User: A lone tryptophan sits among histidines and leucines at this site on a STAS domain-containing protein from Streptomyces. What does a 64-residue minibinder need there?

Target: MLQLIGRRDDLVIAALEGEVDFSTSERVRAAGELLLADCRCLVLDTASLTFIDSSGITALLTLWHRLHQQQGALVLAIPDAALRQRMRYLGLDNILCVTTTLHDALAQAQVLTTAPRPRLLQGEAGPT

Starting binder: SSEEIRDLIIALIRLVLELAESGNADKEFVERLMKIIKKLAKNVDPEVKELYEEFEKKVKKLLQ

Computed backbone of the complex, before any changes:
């Protein structure tokens, strides 16, 4: 399940724990969407994740999409090497930002939320 | 496993179709999902590959 660990500024840190499958994935998605209401970056610590299937992966991708629409970011800290290799094998690392440690995920979250983005709010004319 | 890959392809196809039909999809996100589905479909039986090709055509029409 999804459990709030902490919050600072517009960064939310949560733990993804236990099994995330057909029976639990909607609860994970809904809980994640509630956390996104006032955040730009969600960091998920998966140290206690024991199982995830296609339903769980779809839930994570839905949360990624919500954050992306708000110019935010989703970062997964995946200390389990087998799960990281599975994410690469499935090609999911082309969308999901994956790090090995929570520390690296927090560092990556700062990079993703402070990097300049192509926006017209800076007064520049013309689309890019 | 091939069963895991097949299940993921089906789940991603459903997600892409829901997003494309809703009109609430970021086109870049859909394109990234389509690339993943295409990569996964290369590693499954020809029947799944054929279904992917029909699906890809449908989605491109919906997003244009």
């Amino acid at each position: 399940m999804l459990q709030l660990i902490g919050r600072r500024d517009d960064l939310v840190i949560a733990a993804l724990e236990g099994e995330v499958d057909f029976s639990t994935s909607e609860r994970v998605r809904a809980a994640g969407e509630l956390l996104l209401a006032d955040c730009r970056c969600l960091v998920l610590d998966t140290a206690s994740l024991t199982f995830i299937d296609s339903s769980g992966i779809t839930a994570l991708l839905t949360l990624w999409h919500r954050l992306h629409q708000q110019q935010g970011a989703l970062v997964l800290a995946i200390p389990d090497a087998a799960l990281r290799q599975r994410m690469r094998y499935l090609g999911l690392d082309n969308i999901l930002c994956v790090t090995t440690t929570l520390h690296d995920a927090l560092a990556q979250a700062q990079v993703l939320t402070t990097a300049p983005r192509p926006r017209l709010l800076q007064g520049e004319a013309g689309p890019t | 496993s091939s069963e895991e890959i097949r299940d993921l392809i089906i789940a991603l196809i459903r997600l892409v179709l829901e997003l494309a039909e809703s009109g609430n999809a970021d086109k870049e996100f859909v394109e990234r999902l389509m690339k993943i589905i295409k990569k996964l479909a290369k590693n499954v039986d020809p029947e799944v590959k054929e279904l992917y090709e029909e699906f890809e055509k449908k989605v491109k029409k919906l997003l244009q």

Expert: Nothing here has been assayed, so every structure and every effect on binding is a model's prediction. Each step mutates the template, meaning the best design so far, and is compared with it.

User: The binder's loop residue D26 hydrogen-bonds to target H68, rests against it, and bonds to H65 through its backbone. Explain what D26T does to binding.

Expert: It impairs predicted binding, so the template stays. T26 only grazes target H65 and Q69. Both hydrogen bonds disappear, suggesting that branched, neutral threonine suits these histidines less well than aspartate.

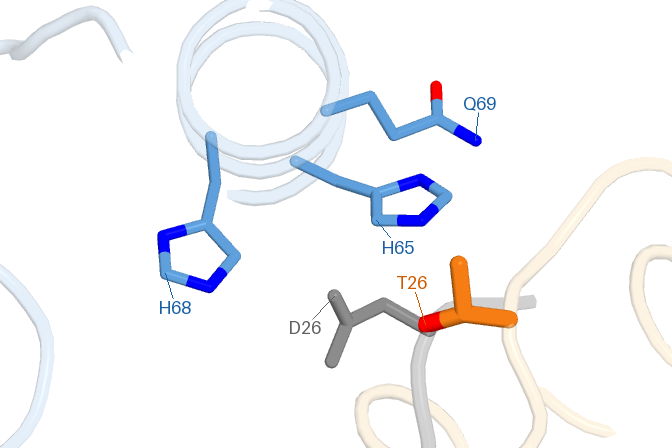
D26T beside target H65, H68 and Q69, with the old side chain gray, the new one orange and target residues blue. In every panel, a dashed line is a polar contact in that particular model; only those that persist from model to model count as bonds in the text.

User: In the binder's second helix, I36 lies against target G91, L92 and I95. Is I36L a good idea or a bad one?

Expert: A good idea: predicted affinity rises, and L36 enters the template. It keeps G91 and I95. Binder F29, R32 and L33 stop packing against I95, while E4 gains target L90 and R32 gains target W64. Moving the side chain's branch outward may let the helices settle differently.

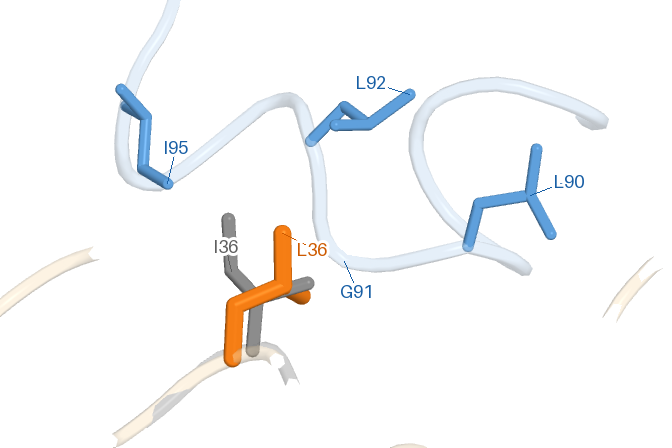
I36L with target L90, G91, L92 and I95.

User: Binder D7 just brushes target S54. What's D7E likely to do?

Expert: Likely nothing, according to the prediction, and the template keeps D7. Glutamate carries the same charge and, despite its length, still only brushes S54.

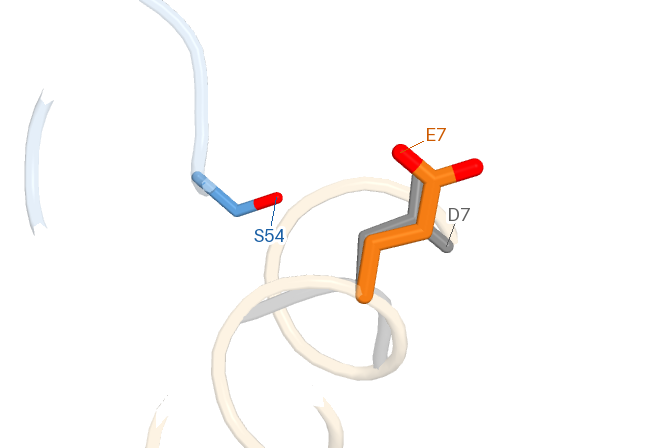
D7E near target S54.

User: Imagine the template with D7Q, beside target S54, and L36I, where leucine touches target G91 and I95. How would affinity compare?

Expert: Computed affinity is far lower, so neither is kept. Both positions retain their partners, but the E4 contact with target L90 and the R32 contact with target W64 vanish. Undoing the earlier leucine gain probably contributes, though D7Q may share the cost.

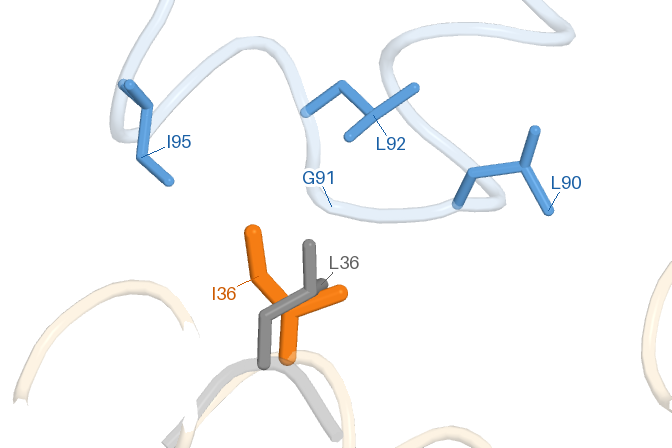
L36I with target L90, G91, L92 and I95.

User: In the binder's first helix, I5 touches target Y89, and L8 touches S54, I57 and L90. What's the verdict on I5T with L8A?

Expert: Unfavorable, with much weaker predicted binding, and the template stands. T5 hydrogen-bonds to Y89, and the A8 backbone to S54. Those bonds seem poor compensation for removing so much nonpolar surface from a hydrophobic patch.

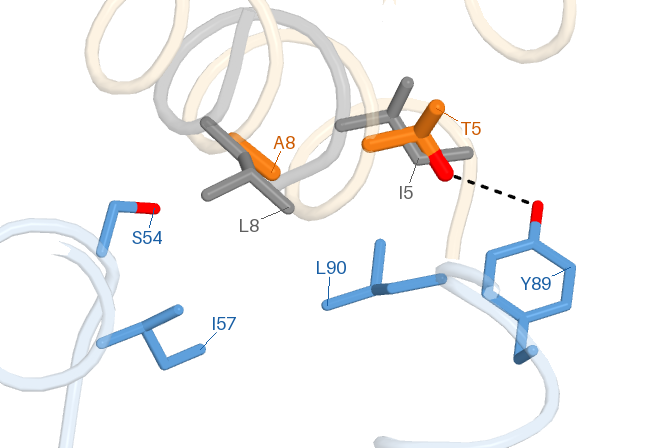
L8A and I5T with target S54, I57, Y89 and L90.

User: Binder F29, in the second helix, contacts target L61, W64 and H65, while D7 skims S54. Assume D7E and F29V are introduced together. Is binding predicted to drop?

Expert: No, it's predicted to rise, and both join the template. V29 meets target W64, H65 and H68, while E7 stays peripheral. Binder L15 gains target L61, L19 gains H65, and E28 hydrogen-bonds to H68. Since D7E alone is neutral, valine is the likelier cause, perhaps because its smaller size lets neighbors approach.

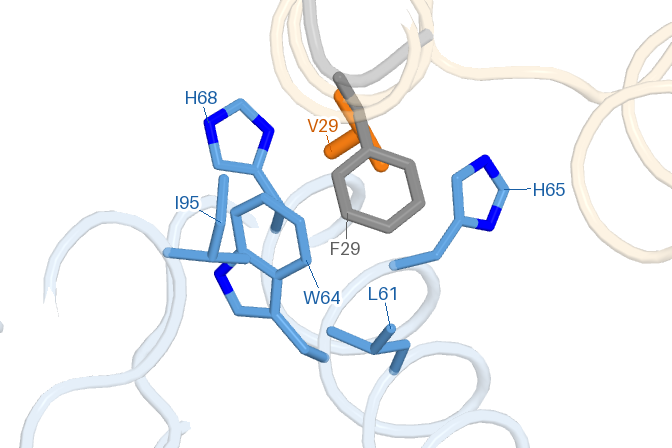
F29V with target L61, W64, H65, H68 and I95.

User: Binder E28 now bonds to and leans on target H68, and L40, further along that helix, touches target L90. Explain what E28Q with L40V does.

Expert: The pair greatly impairs modelled binding and is dropped. Q28 hardly reaches H68, V40 hardly reaches L90, and binder D26 loses its packing against H68. The lost charge, the shorter hydrophobic side chain or both could be responsible.

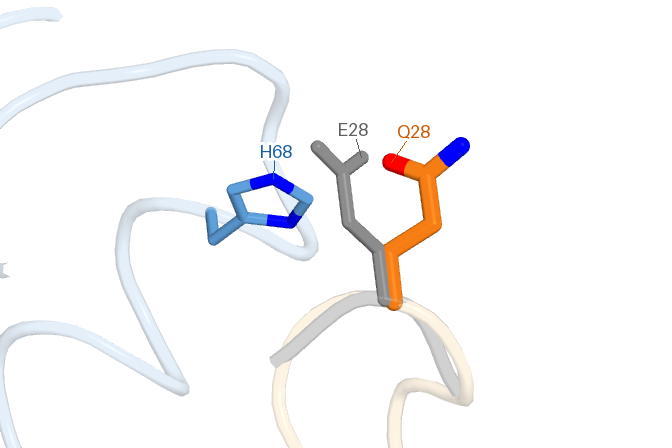
E28Q beside target H68.

User: Binder I5 rests on target Y89, and D26 engages H65, H68 and Q69. I5D with D26S: good idea or bad?

Expert: A bad idea, as predicted binding drops steeply, so the template is unchanged. D5 only skims target Y89 and L90, and S26 has no lasting contact. A charge beside a hydrophobic patch and a detached loop residue plausibly loosen both ends of the interface.

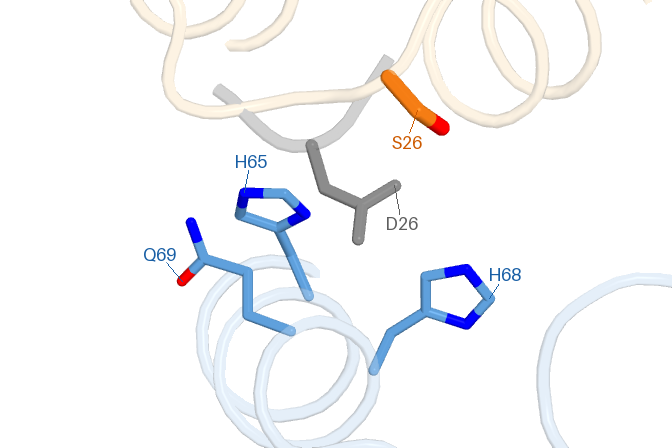
D26S with target H65, H68 and Q69.

User: Binder L19 touches target H65, while R32 lies against W64 and hydrogen-bonds to the N94 backbone. What are L19M and R32N together likely to do?

Expert: Likely diminish binding, and by a lot in the prediction, so neither stays. M19 still touches H65, but N32 holds no target residue, and binder E28 loses its bond to H68. Losing arginine's long reach is a reasonable suspect, although this step doesn't isolate it.

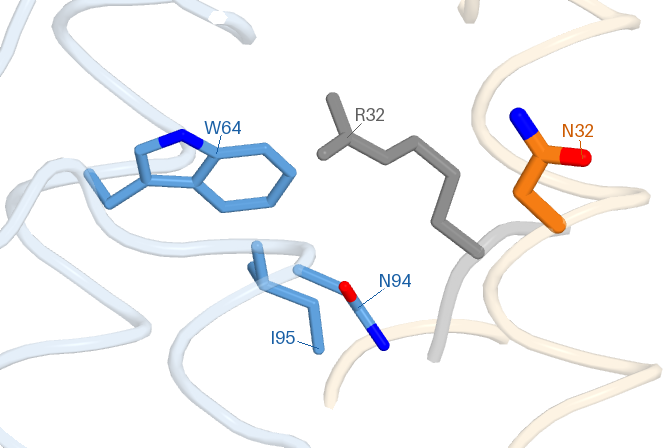
R32N with target W64, N94 and I95.

User: The backbone of binder loop residue N24 hydrogen-bonds to target Q69. Imagine a version differing only by N24S. How does it compare?

Expert: It has lower predicted affinity than the template, which keeps N24. Serine makes the same backbone bond, so the contacts don't explain the loss.

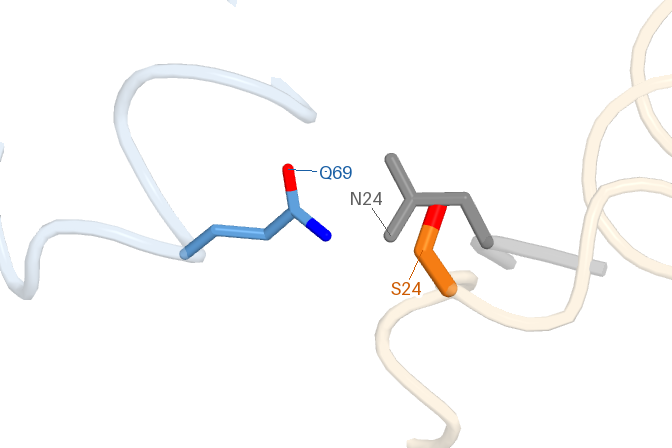
N24S beside target Q69.

User: Binder L12 lightly touches target T58 and L61, and D26 holds H65, H68 and Q69. What's the verdict on L12M with D26A?

Expert: Strongly unfavorable for computed binding, and both are discarded. M12 settles against target L61, but binder L33 loses that residue, and A26 has no stable partner. Removing aspartate's hydrogen bonds probably hurts, while methionine's share is unknown.

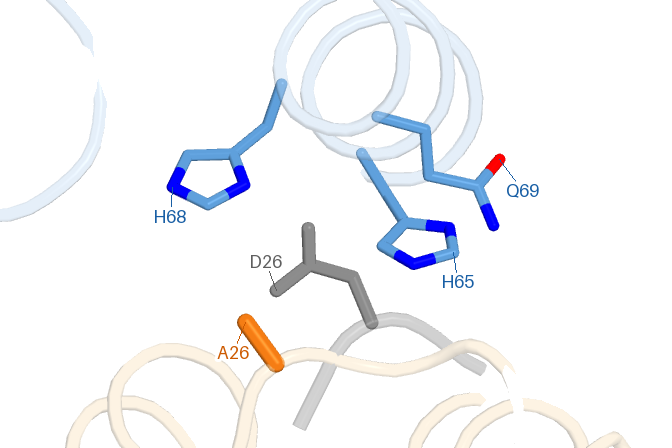
D26A with target H65, H68 and Q69.

User: Binder L8 contacts target S54, I57 and L90, and E28 hydrogen-bonds to H68. Assume L8F and E28Y are introduced. Is binding predicted to drop?

Expert: No, it's predicted to rise, and this becomes the template. F8 contacts target I57, L90 and L92, and Y28 lies against H68 without the hydrogen bond. Binder S1 gains a backbone bond to target Y89, while L40 leaves L90. Phenylalanine may fill the hydrophobic patch better, and tyrosine may offer histidine a broad ring surface, but neither can be credited alone.

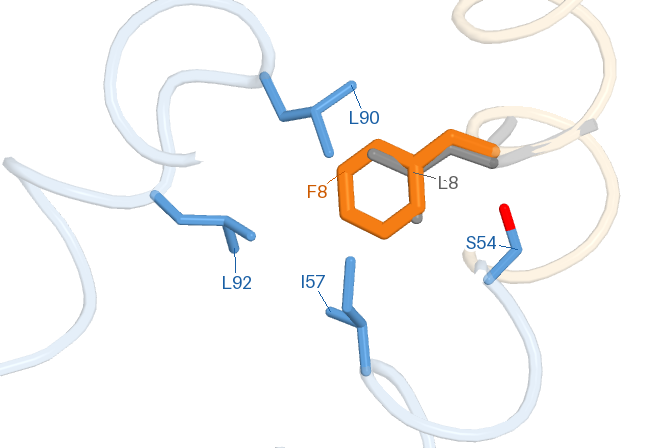
L8F with target S54, I57, L90 and L92.

User: Binder V29 sits against target W64, H65 and H68. Explain what V29F does.

Expert: It impairs predicted binding, so valine stays. F29 trades H68 for target L61, binder L33 loses L61 and W64, and D26 loses Q69. This supports the idea that a large ring here crowds out its neighbors.

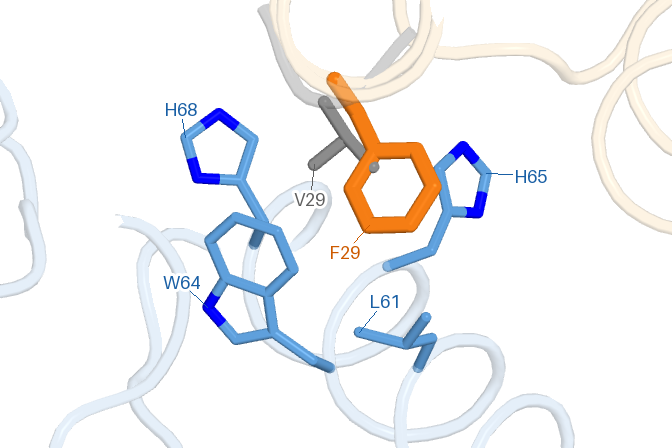
V29F with target L61, W64, H65 and H68.

User: In the binder's first helix, L15 touches target T58 and L61. Is L15Y a good or bad idea?

Expert: Neither, really. Modelled binding holds steady, and L15 remains. Tyrosine keeps both contacts, adds target T62, and hydrogen-bonds to T62 and to the backbone of L61 and T62. Those bonds may only repay the cost of pulling polar groups away from water.

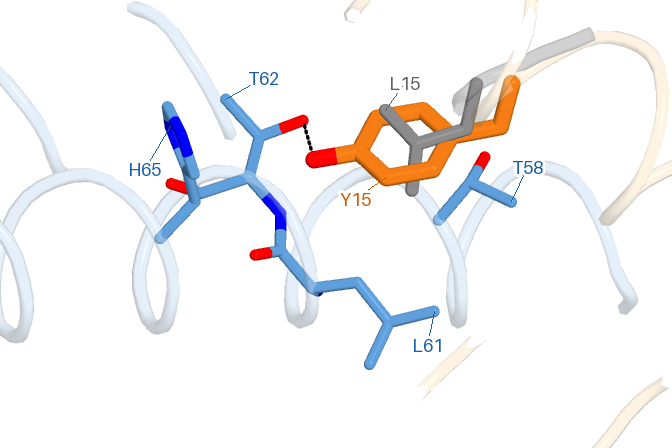
L15Y with target T58, L61, T62 and H65.

User: In this template, D26 hydrogen-bonds to target H65 and H68 and also touches Q69. What's D26T likely to do now?

Expert: Likely diminish binding again, the prediction says, so D26 stays. T26 bonds to H65 through both backbone and side chain and touches H68, but lacks the H68 hydrogen bond. That bond, or aspartate's charge, seems to matter.

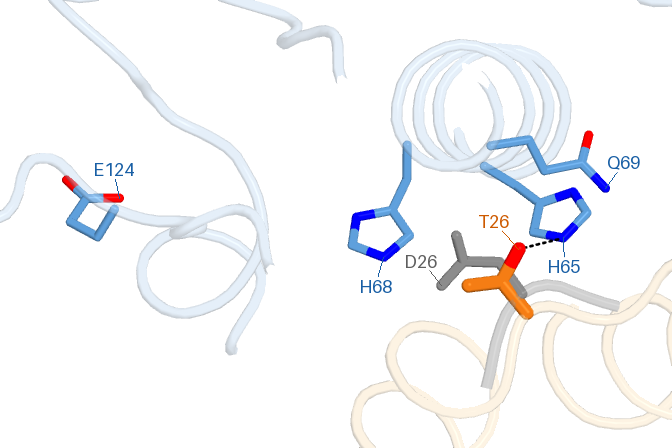
D26T with target H65, H68, Q69 and E124.

User: Binder E4 forms a salt bridge with target R86 and touches L90. Imagine E4D combined with D26T at the histidine-binding loop. How would affinity compare?

Expert: Predicted affinity is far below the template's, and the pair is set aside. D4 scarcely reaches R86, while T26 keeps the backbone bond to H65 but makes none to H68. Weakening two polar anchors together may explain a larger loss than with D26T alone.

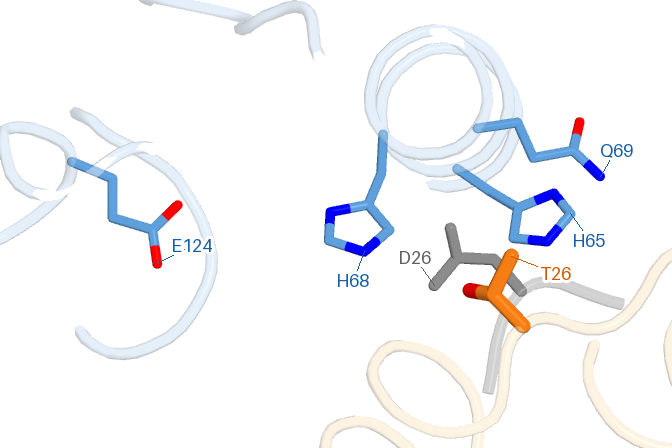
D26T, from the double mutant, with target H65, H68, Q69 and E124.

User: What's the verdict on E4D alone, shortening the residue that meets target R86 and L90?

Expert: Neutral. Computed binding is about unchanged, and the template keeps E4. Here D4 preserves the salt bridge, though it loses L90 and binder S1 loses its bond to target Y89. The shorter acid seems tolerable as long as the bridge survives.

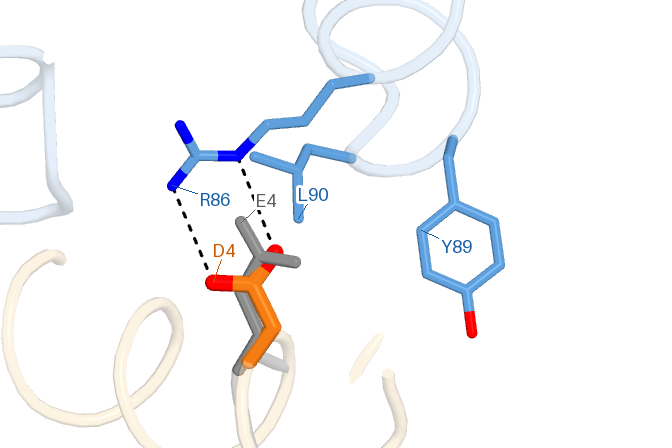
E4D with target R86, Y89 and L90.

User: Binder L12 makes only glancing contact with target T58 and L61. Assume L12R is introduced. Is binding predicted to drop?

Expert: Yes, it's predicted to drop, so L12 stays. R12 hydrogen-bonds to target S54 and T58 and lies against T58 and L61, while binder E4 loses L90. Partly burying a positive charge without an acidic partner may cost more than the new bonds return.

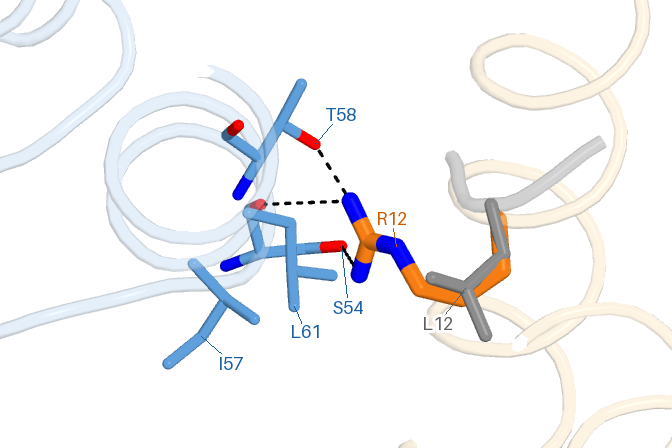
L12R with target S54, I57, T58 and L61.

User: In the binder's second helix, L33 touches target L61 and W64. Explain what L33I does.

Expert: It leaves predicted binding about unchanged and isn't adopted. I33 merely brushes W64, which suggests that leucine's contacts here are not essential.

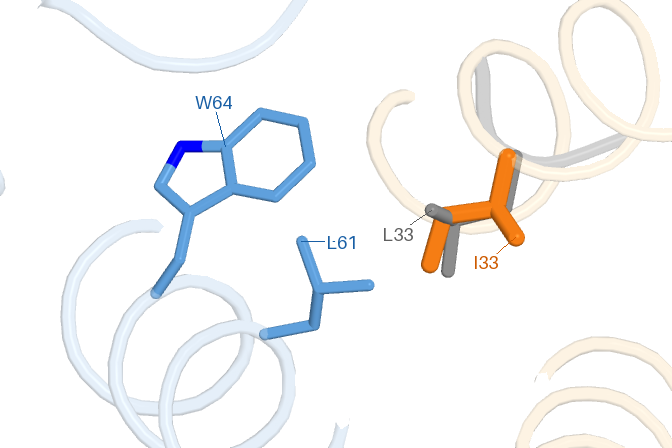
L33I with target L61 and W64.

User: Which design is best overall?

Expert: The template carrying D7E, L8F, E28Y, F29V and I36L. It is predicted to bind far better than the starting design, and its interface is modelled with confidence.

Final binder: SSEEIREFIIALIRLVLELAESGNADKYVVERLMKLIKKLAKNVDPEVKELYEEFEKKVKKLLQ

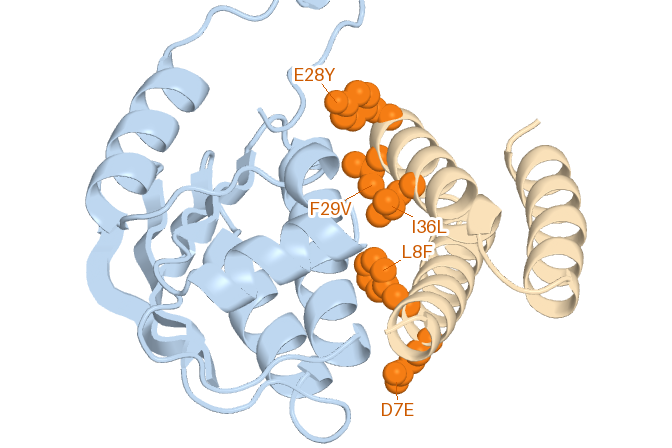
The whole final complex, with the target pale blue, the binder pale orange and side chains that differ from the start as orange spheres.

User: So what does this target want from a binder?

Expert: The predictions favor a closely fitted hydrophobic surface between two polar anchors. On the binder's first helix, nonpolar I5 and bulky F8 cover target I57, Y89, L90 and L92, while L15 and L19 follow T58, L61 and H65. On the second, they favor compact valine at 29 beside target W64 and leucine at 36 against G91 and I95. Long R32, spanning target W64 and N94, and aromatic Y28, against H68, also appear useful, though like I5 and F8 they are judged only from paired mutations.

The anchors are an acid at binder position 4, facing target R86, and aspartate at 26, facing H65 and H68, with N24 retained in the same loop. The predictions argue against replacing D26, making positions 5 and 8 small or polar, or placing phenylalanine at 29 or arginine at 12. Extra hydrogen bonds alone, as with Y15 or R12, bring no predicted gain.